# A helical minibinder against a 2Fe-2S ferredoxin

The binder covered a patch of strands, loops and a short helix on a 2Fe-2S ferredoxin from Propionibacteriaceae, where a tryptophan lay among acidic side chains and accessible backbone groups. All structures and outcomes described here were predicted by a model, and none was measured in an experiment.

Target sequence: MSEPVKIAEVADVEPGQAVQIDHRMAGTGDNLCLARTESGEFFAVDNTCTHSLAWLADGWVEGDTIECPVHAAAFCLRTGEALTLPASEPVRAYQVEVRGSEVWLVGLRPGAAGDAP

Starting binder, 92 residues: GFYDLEAMSNRELKEVARILRRRIEELEREMVRRRFSEEAIATARRRASGVFSRFEEVAALADRGDEAARRRAIVLLQRAEKLINMMLYRLQ

Predicted structure:
């Protein structure tokens, strides 16, 4: 298990915004899509859409979902679950924590759809 | 994005908003001409309406010197640019 790592400032991600986080900074296999919902909650998922070659951070945050910019494939930000047809593999969902003014990556989200059985 | 929004005055941001809104309206009409589903067209219209109505609210606050409102205004224009890019991609 990797040590937690700071991946963003809270103030740099407005509600409704998604941004790409470099995998080398995060210590992850793929770049991350860091999304902040309209309610202000942060989520992180793998940035590569499993439906098509596209970057989820370029897509649309709505409710607790992210819609791929290329096709209307949507994923649950909380679990990584694919929510729309045509069905696709889930994306990995991560656990992030707000620590003061900072957003920290603390690991994979327990029970998330991207997990190996 | 299409614009260097951070370098613009609040007046210039409002001009960009008008330009982006007109561009989105043009893309909505193209979706109609190409017979996109009613659901896809309604979704695009709802997203655009949400962005620009919220932009109008925060732009007024930014005009009074609210820096947080200015930051939100810029992000809303970036969301409009993102919507345009998504619409263009799907119209290809």
């Amino acid at each position: 298990m990797s040590e937690p790592v700071k991946i963003a400032e809270v103030a740099d991600v407005e509600p409704g915004q998604a941004v790409q986080i470099d995998h080398r900074m995060a210590g992850t296999g793929d770049n991350l899509c860091l999304a902040r919902t309209e309610s202000g909650e942060f989520f992180a998922v793998d940035n590569t859409c499993t439906h098509s070659l596209a970057w989820l951070a370029d897509g649309w945050v709505e409710g607790d979902t992210i819609e791929c910019p290329v096709h209307a494939a949507a994923f649950c930000l909380r679990t990584g679950e694919a929510l729309t047809l045509p069905a696709s593999e889930p994306v990995r969902a991560y656990q992030v924590e707000v620590r003061g003014s900072e957003v920290w990556l603390v690991g994979l989200r327990p029970g998330a759809a991207g997990d190996a059985p | 994005g299409f614009y260097d929004l951070e370098a613009m005055s609040n007046r210039e941001l409002k001009e960009v908003a008008r330009i982006l809104r007109r561009r989105i309206e043009e893309l909505e009409r193209e979706m109609v001409r190409r017979r996109f589903s009613e659901e896809a067209i309604a979704t695009a219209r709802r997203r655009a309406s949400g962005v620009f109505s919220r932009f109008e609210e925060v732009a007024a606050l930014a005009d009074r010197g609210d820096e947080a409102a200015r930051r939100r205004a810029i992000v809303l224009l970036q969301r409009a640019e993102k919507l345009i890019n998504m619409m263009l991609y799907r119209l290809q």

The binder used its second helix (including positions 46 to 54) and its third (including 71 to 90). Each variant was built on the current lead, initially this starting design, and compared with it.

## The target's edge at Glu14 and Gln17

The first variant combined Val75→Ala and Gln78→Met. The binder's Val75 had rested against the target's Glu14 and Gln17, while Gln78 had grazed Gln17. Predicted binding was stronger, and this became the current lead. Ala75 and Met78 made essentially the same contacts as their predecessors, so the contacts did not explain the gain or assign it to either substitution.

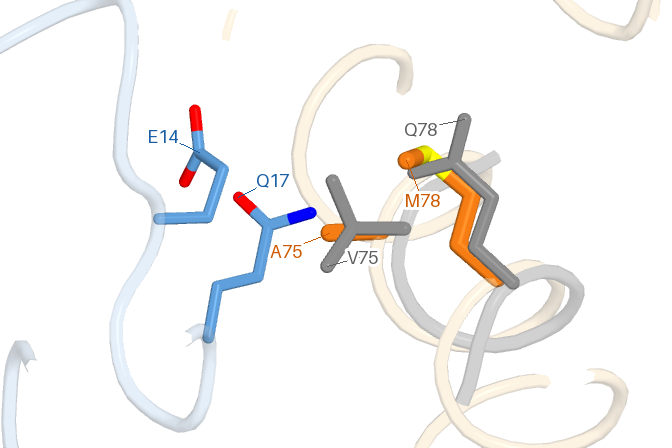
Val75→Ala and Gln78→Met beside Glu14 and Gln17, with old side chains gray, new ones orange and target residues blue. Dashes in these pictures mark polar contacts in a single prediction; the text counts only contacts that most of the models share.

## The target's Trp60 and its surroundings

Arg47→Tyr came with Ala75→Val. The binder's Arg47 had lain against Trp60 and formed salt bridges with Glu62 and Glu67; Ala75 had touched Glu14 and Gln17. The variant was predicted to bind far worse, and could not be placed reliably on the target. Since the starting design had accommodated Val75, suspicion fell on Tyr47, which could offer a ring to tryptophan but no charge to the glutamates.

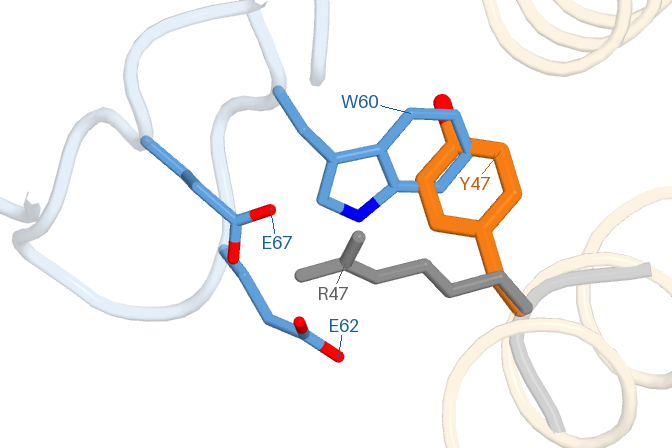
Arg47→Tyr near the target's Trp60, Glu62 and Glu67, overlaid on the lead's pose.

Arg47→Asn altered the same contact with Trp60 and the glutamates, alongside Lys82→Glu. Lys82 had lain along the target's Asp58 and Gly59, hydrogen-bonding to the backbone of Ala57 and Gly59. The pair was predicted to be severely damaging, leaving no dependable binding pose. Removing positive charge and adding negative charge probably suited this acidic surface poorly, and glutamate cannot normally donate hydrogen bonds to backbone carbonyls.

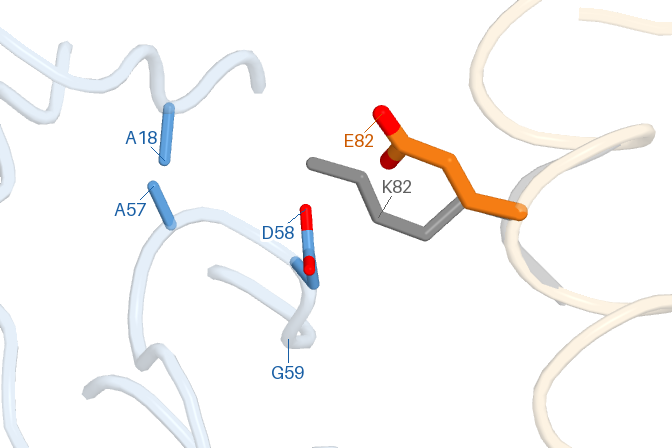
Lys82→Glu near the target's Ala18, Ala57, Asp58 and Gly59, overlaid on the lead's pose.

Next came Ala75→Ser and Arg79→Tyr. Ala75 had met Glu14 and Gln17, while Arg79 had touched Gly16 and Trp60, hydrogen-bonded to the backbone of Gly16 and Val61, and paired with Glu38. Predicted binding was much weaker. Ser75 kept the Glu14 contact and made a backbone hydrogen bond with Gln17; Tyr79 retained the backbone bonds and reached Gln17, but lost the salt bridge. A rigid ring may have fitted awkwardly, though the serine could also have contributed.

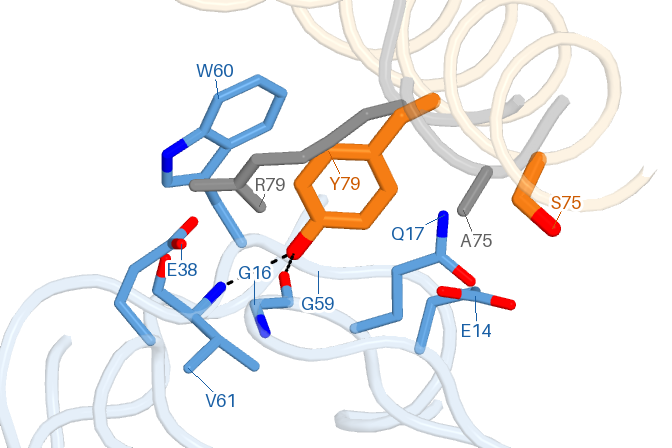
Arg79→Tyr and Ala75→Ser among target residues including Glu14, Gly16, Gln17, Glu38 and Trp60.

Arg47→Val and Val51→Thr changed residues that had both leaned on Trp60, with Arg47 also reaching Glu62 and Glu67. This variant was predicted to bind far worse, and its position was uncertain. Valine lacks arginine's reach and charge, while threonine may have put an unwelcome hydroxyl against the ring.

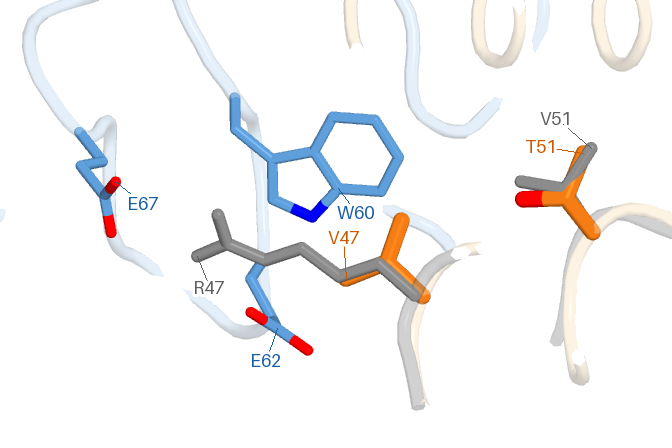
Arg47→Val and Val51→Thr near the target's Trp60, Glu62 and Glu67, overlaid on the lead's pose.

Lys82→Leu replaced the hydrogen-bond donor to Ala57 and Gly59, and Leu83→Ile reshaped a neighbour that had touched Trp60. Predicted binding weakened sharply. Both new residues contacted Trp60, and Leu82 still met Gly59, but the lysine's hydrogen bonds were gone. The binder's Met86 also lost Gly59, and Arg90 lost its bond to the Cys68 backbone. Nonpolar contact apparently did not compensate, although isoleucine's different branching may have mattered too.

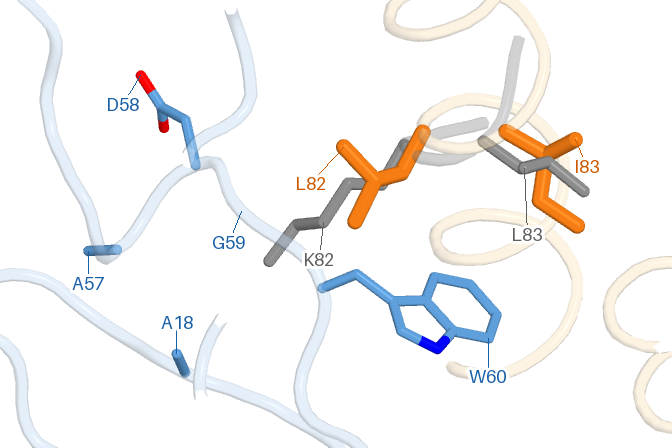
Lys82→Leu and Leu83→Ile beside the target's Ala18 and Ala57 through Trp60.

Arg46→Lys was paired with Ala75→Glu. Arg46 had formed a salt bridge with Glu62, and Ala75 had sat against Glu14 and Gln17. The combination was predicted to be highly damaging, with no trustworthy arrangement of the complex. Lysine preserved the charge, albeit with shorter reach, so repulsion between the new glutamate and the target's Glu14 was a plausible cause.

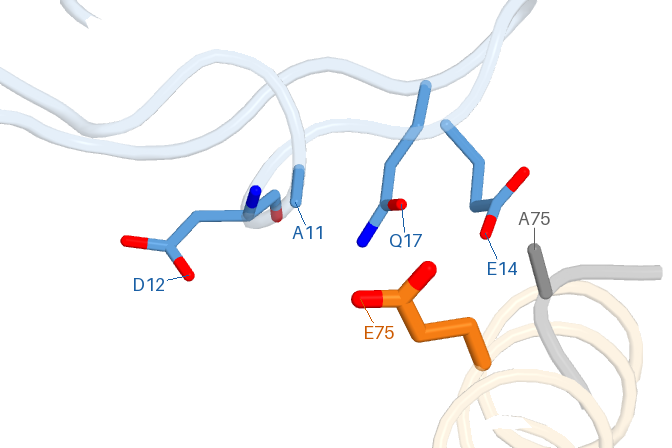
Ala75→Glu with the target's Ala11, Asp12, Glu14 and Gln17.

Arg47→Pro and Ala75→His changed the residue spanning Trp60, Glu62 and Glu67 and the one facing Glu14 and Gln17. Predicted binding was far weaker, and the model settled on no convincing pose. Besides removing the salt bridges, proline could have disrupted the second helix, since it lacks a backbone amide hydrogen. Histidine may have crowded its site.

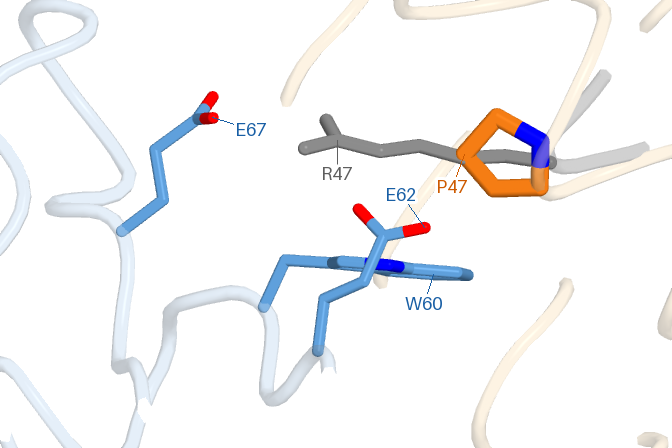
Arg47→Pro near the target's Trp60, Glu62 and Glu67, overlaid on the lead's pose.

## The target's loop at Pro69 and Val70

Arg71→Tyr and Tyr89→Lys lay at opposite ends of the third helix, where Arg71 had paired with Glu14 and Tyr89 had rested on Val70. The variant was predicted to bind much worse. Tyr71 found no stable partner, and Lys89 only brushed Asp58 and Pro69. The lost salt bridge or a poorly placed lysine might have been responsible.

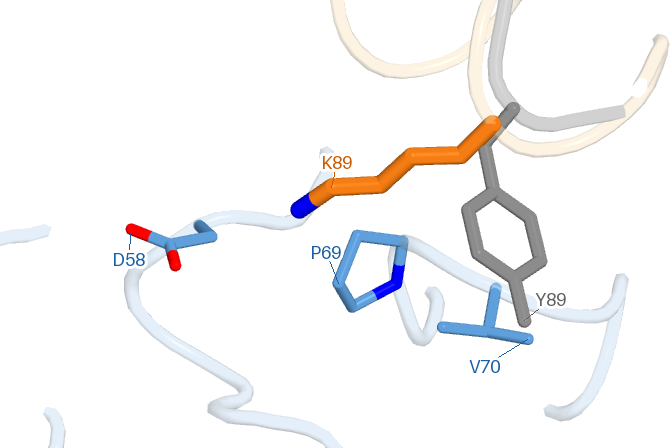
Tyr89→Lys beside the target's Asp58, Pro69 and Val70.

Met86→Gln accompanied Tyr89→Asp. Met86 had stretched across Gly59, Trp60 and Pro69, next to Tyr89's contact with Val70. These substitutions were predicted to be very damaging, and the binder's placement became unreliable. Glutamine probably matched this nonpolar patch less well, while aspartate brought negative charge toward an acidic target.

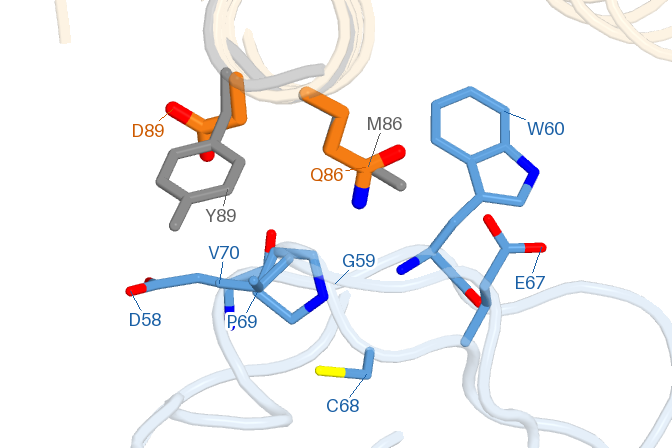
Met86→Gln and Tyr89→Asp near target residues including Gly59, Trp60, Pro69 and Val70, overlaid on the lead's pose.

## The target's glutamates and the backbone around Gly16

Arg46→Lys and Arg47→Gln changed adjacent partners of Glu62, the latter also a partner of Glu67 and Trp60. Predicted binding dropped steeply, with no credible pose. Glutamine can hydrogen-bond but cannot form salt bridges. This fitted a need for charge at position 47, although Arg47 was never replaced alone.

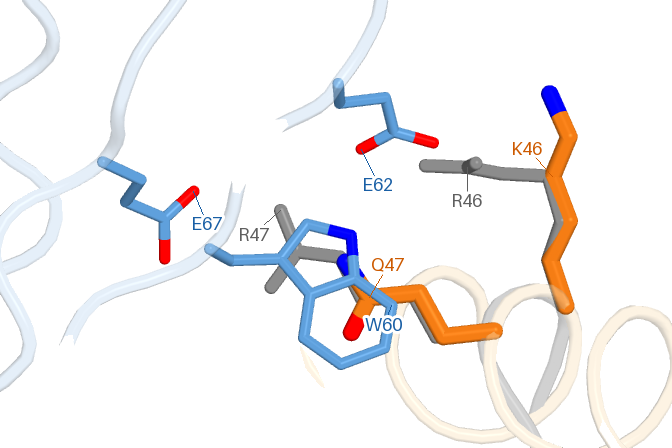
Arg47→Gln and Arg46→Lys near the target's Trp60, Glu62 and Glu67, overlaid on the lead's pose.

Arg79→Phe was combined with Lys82→Arg. Arg79 had engaged Gly16, Glu38, Trp60 and Val61, and Lys82 the stretch from Ala57 to Gly59. The variant was predicted to bind far worse and could not be docked with confidence. Either a stiff ring at 79 or a broader charged tip at 82 may have fitted badly against the target's backbone.

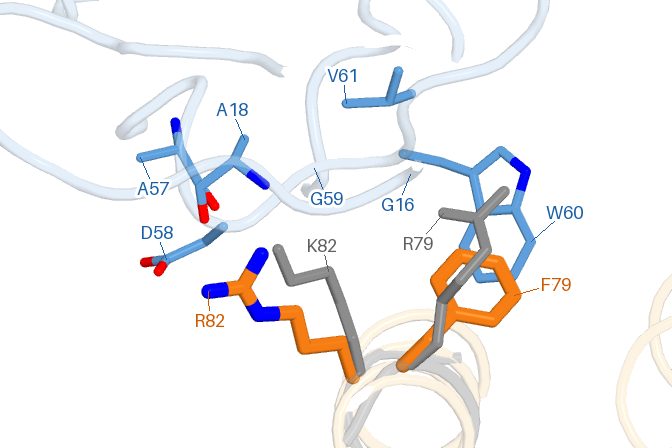
Arg79→Phe and Lys82→Arg near target residues including Gly16, Ala57, Gly59 and Trp60, overlaid on the lead's pose.

Arg54→Met replaced a salt-bridge partner of Glu38, while Met78→Gln restored the original residue at a glancing contact with Gln17. Predicted binding was much weaker. Met54 only skimmed Glu38, and Gln78 hydrogen-bonded to Gln17. The binder's Arg72 gained a salt bridge with Glu14, while Lys82 left Gly59 and bonded to the Ala18 backbone. These new bonds apparently did not offset the losses, with Arg54's charge a likely factor.

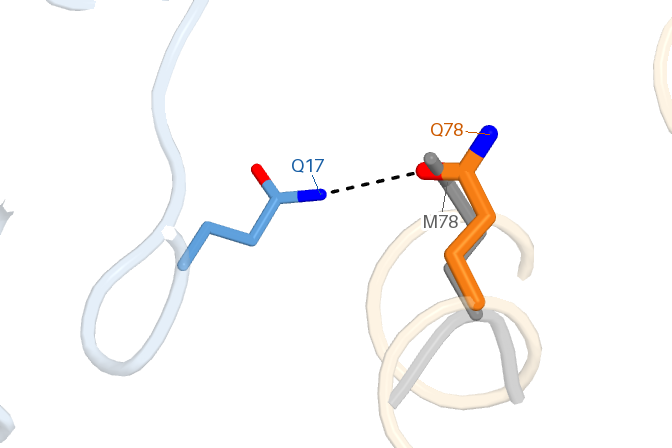
Met78→Gln beside the target's Gln17.

Arg54→Leu and Arg79→Glu changed both partners of Glu38, with Arg79 also having met Gly16, Trp60 and Val61. The pair was predicted to be severely damaging, and no reliable pose emerged. The target's Glu38 would have faced a like charge in place of the arginines, probably causing repulsion.

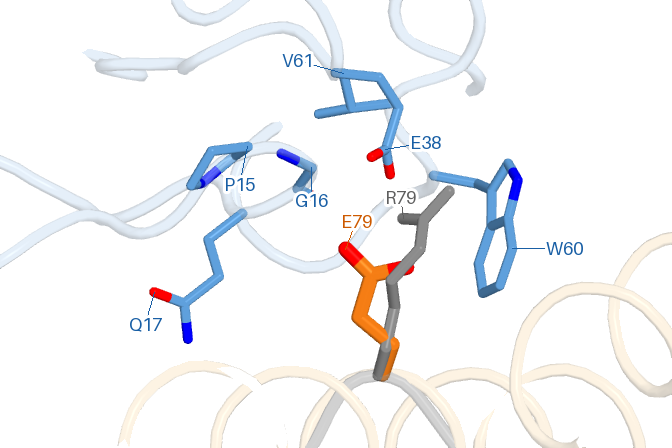
Arg79→Glu near target residues including Gly16, Glu38, Trp60 and Val61, overlaid on the lead's pose.

Arg79→Phe was also tried with Arg90→Leu. Arg79 had occupied the site by Gly16, Glu38 and Trp60; Arg90 had paired with Glu67 and hydrogen-bonded to the Cys68 backbone. Predicted binding was far weaker, and the complex was poorly defined. Leucine could make neither of Arg90's polar interactions, and the ring at 79 may again have been a poor fit.

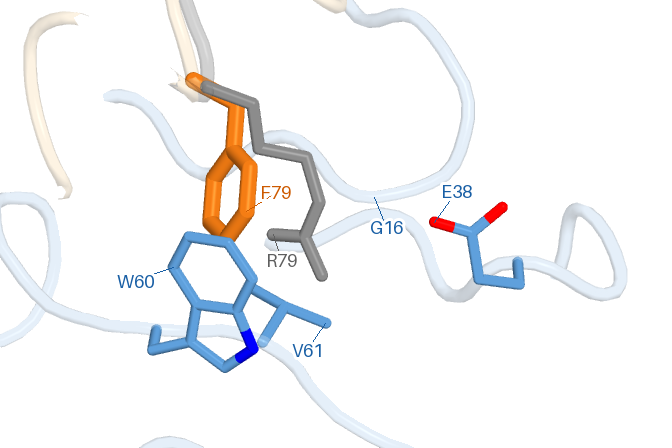
Arg79→Phe near the target's Gly16, Glu38, Trp60 and Val61, overlaid on the lead's pose.

Arg79→Met came with Tyr89→Ala, changing the contacts with Gly16, Glu38, Trp60 and Val61 and the one with Val70. The variant was predicted to bind better and became the current lead. Met79 gave up the polar bonds but nestled against Glu14, Gly16, Gln17 and Trp60, while Ala89 lightly touched Pro69 and Val70. The binder's Arg54 gained close contact and a salt bridge with Glu14, plus a hydrogen bond to the Pro15 backbone; Ala75 lost Glu14. Flexible methionine may have filled the site while letting Arg54 reach new partners, though neither substitution was tested alone.

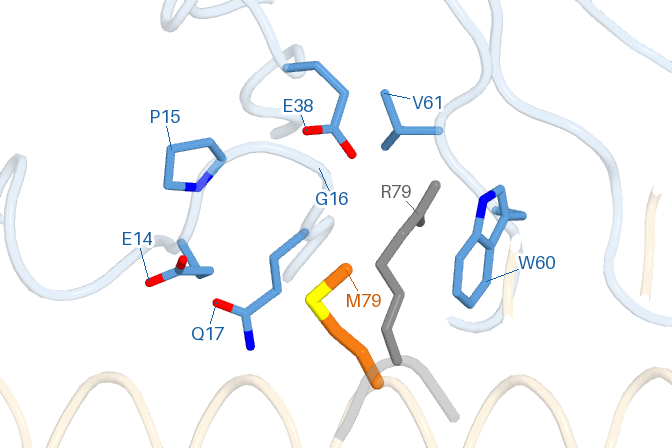
Arg79→Met among target residues including Glu14, Gly16, Gln17, Glu38 and Trp60.

## What this target wants

The best design overall carried Val75→Ala, Gln78→Met, Arg79→Met and Tyr89→Ala. It was predicted to bind better than the start, with a confidently modelled interface.

Final sequence: GFYDLEAMSNRELKEVARILRRRIEELEREMVRRRFSEEAIATARRRASGVFSRFEEVAALADRGDEAARRRAIALLMMAEKLINMMLARLQ

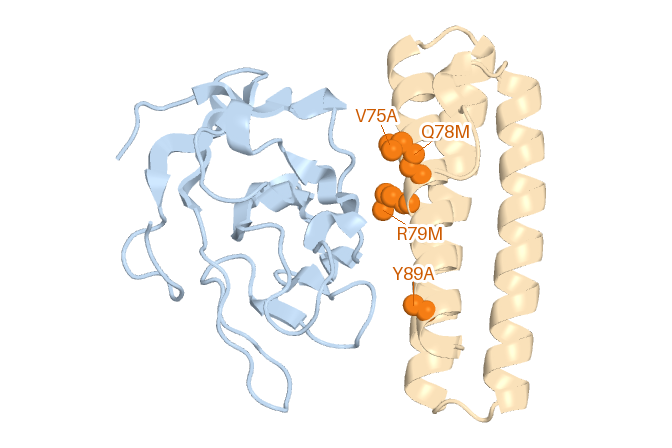
The final complex, with the target pale blue, the binder pale orange and side chains that differ from the start as orange spheres.

The predictions favored nonpolar cover for the target's Trp60, supplied by the binder's Val51, Met79, Leu83 and Met86 together with Arg47. Around it they favored long, positive side chains: Arg46 and Arg47 toward Glu62, Arg47 and Arg90 toward Glu67, Arg54 toward Glu14 and Glu38, and Arg72 toward Glu14. Hydrogen-bond donors also suited the target's backbone, with Lys82 reaching Ala18, Ala57 and Gly59, and Arg90 reaching Cys68 through His71.

Small alanines fitted at 75 and 89, and flexible methionines at 78 and 79, so neither charge at 79 nor a ring at 89 was essential in the model. The predictions disfavored variants with added acidic residues, aromatic rings at 79, or replacements for Arg47, Arg54, Lys82, Met86 or Arg90. Because substitutions always came in pairs, each of these preferences remained an inference.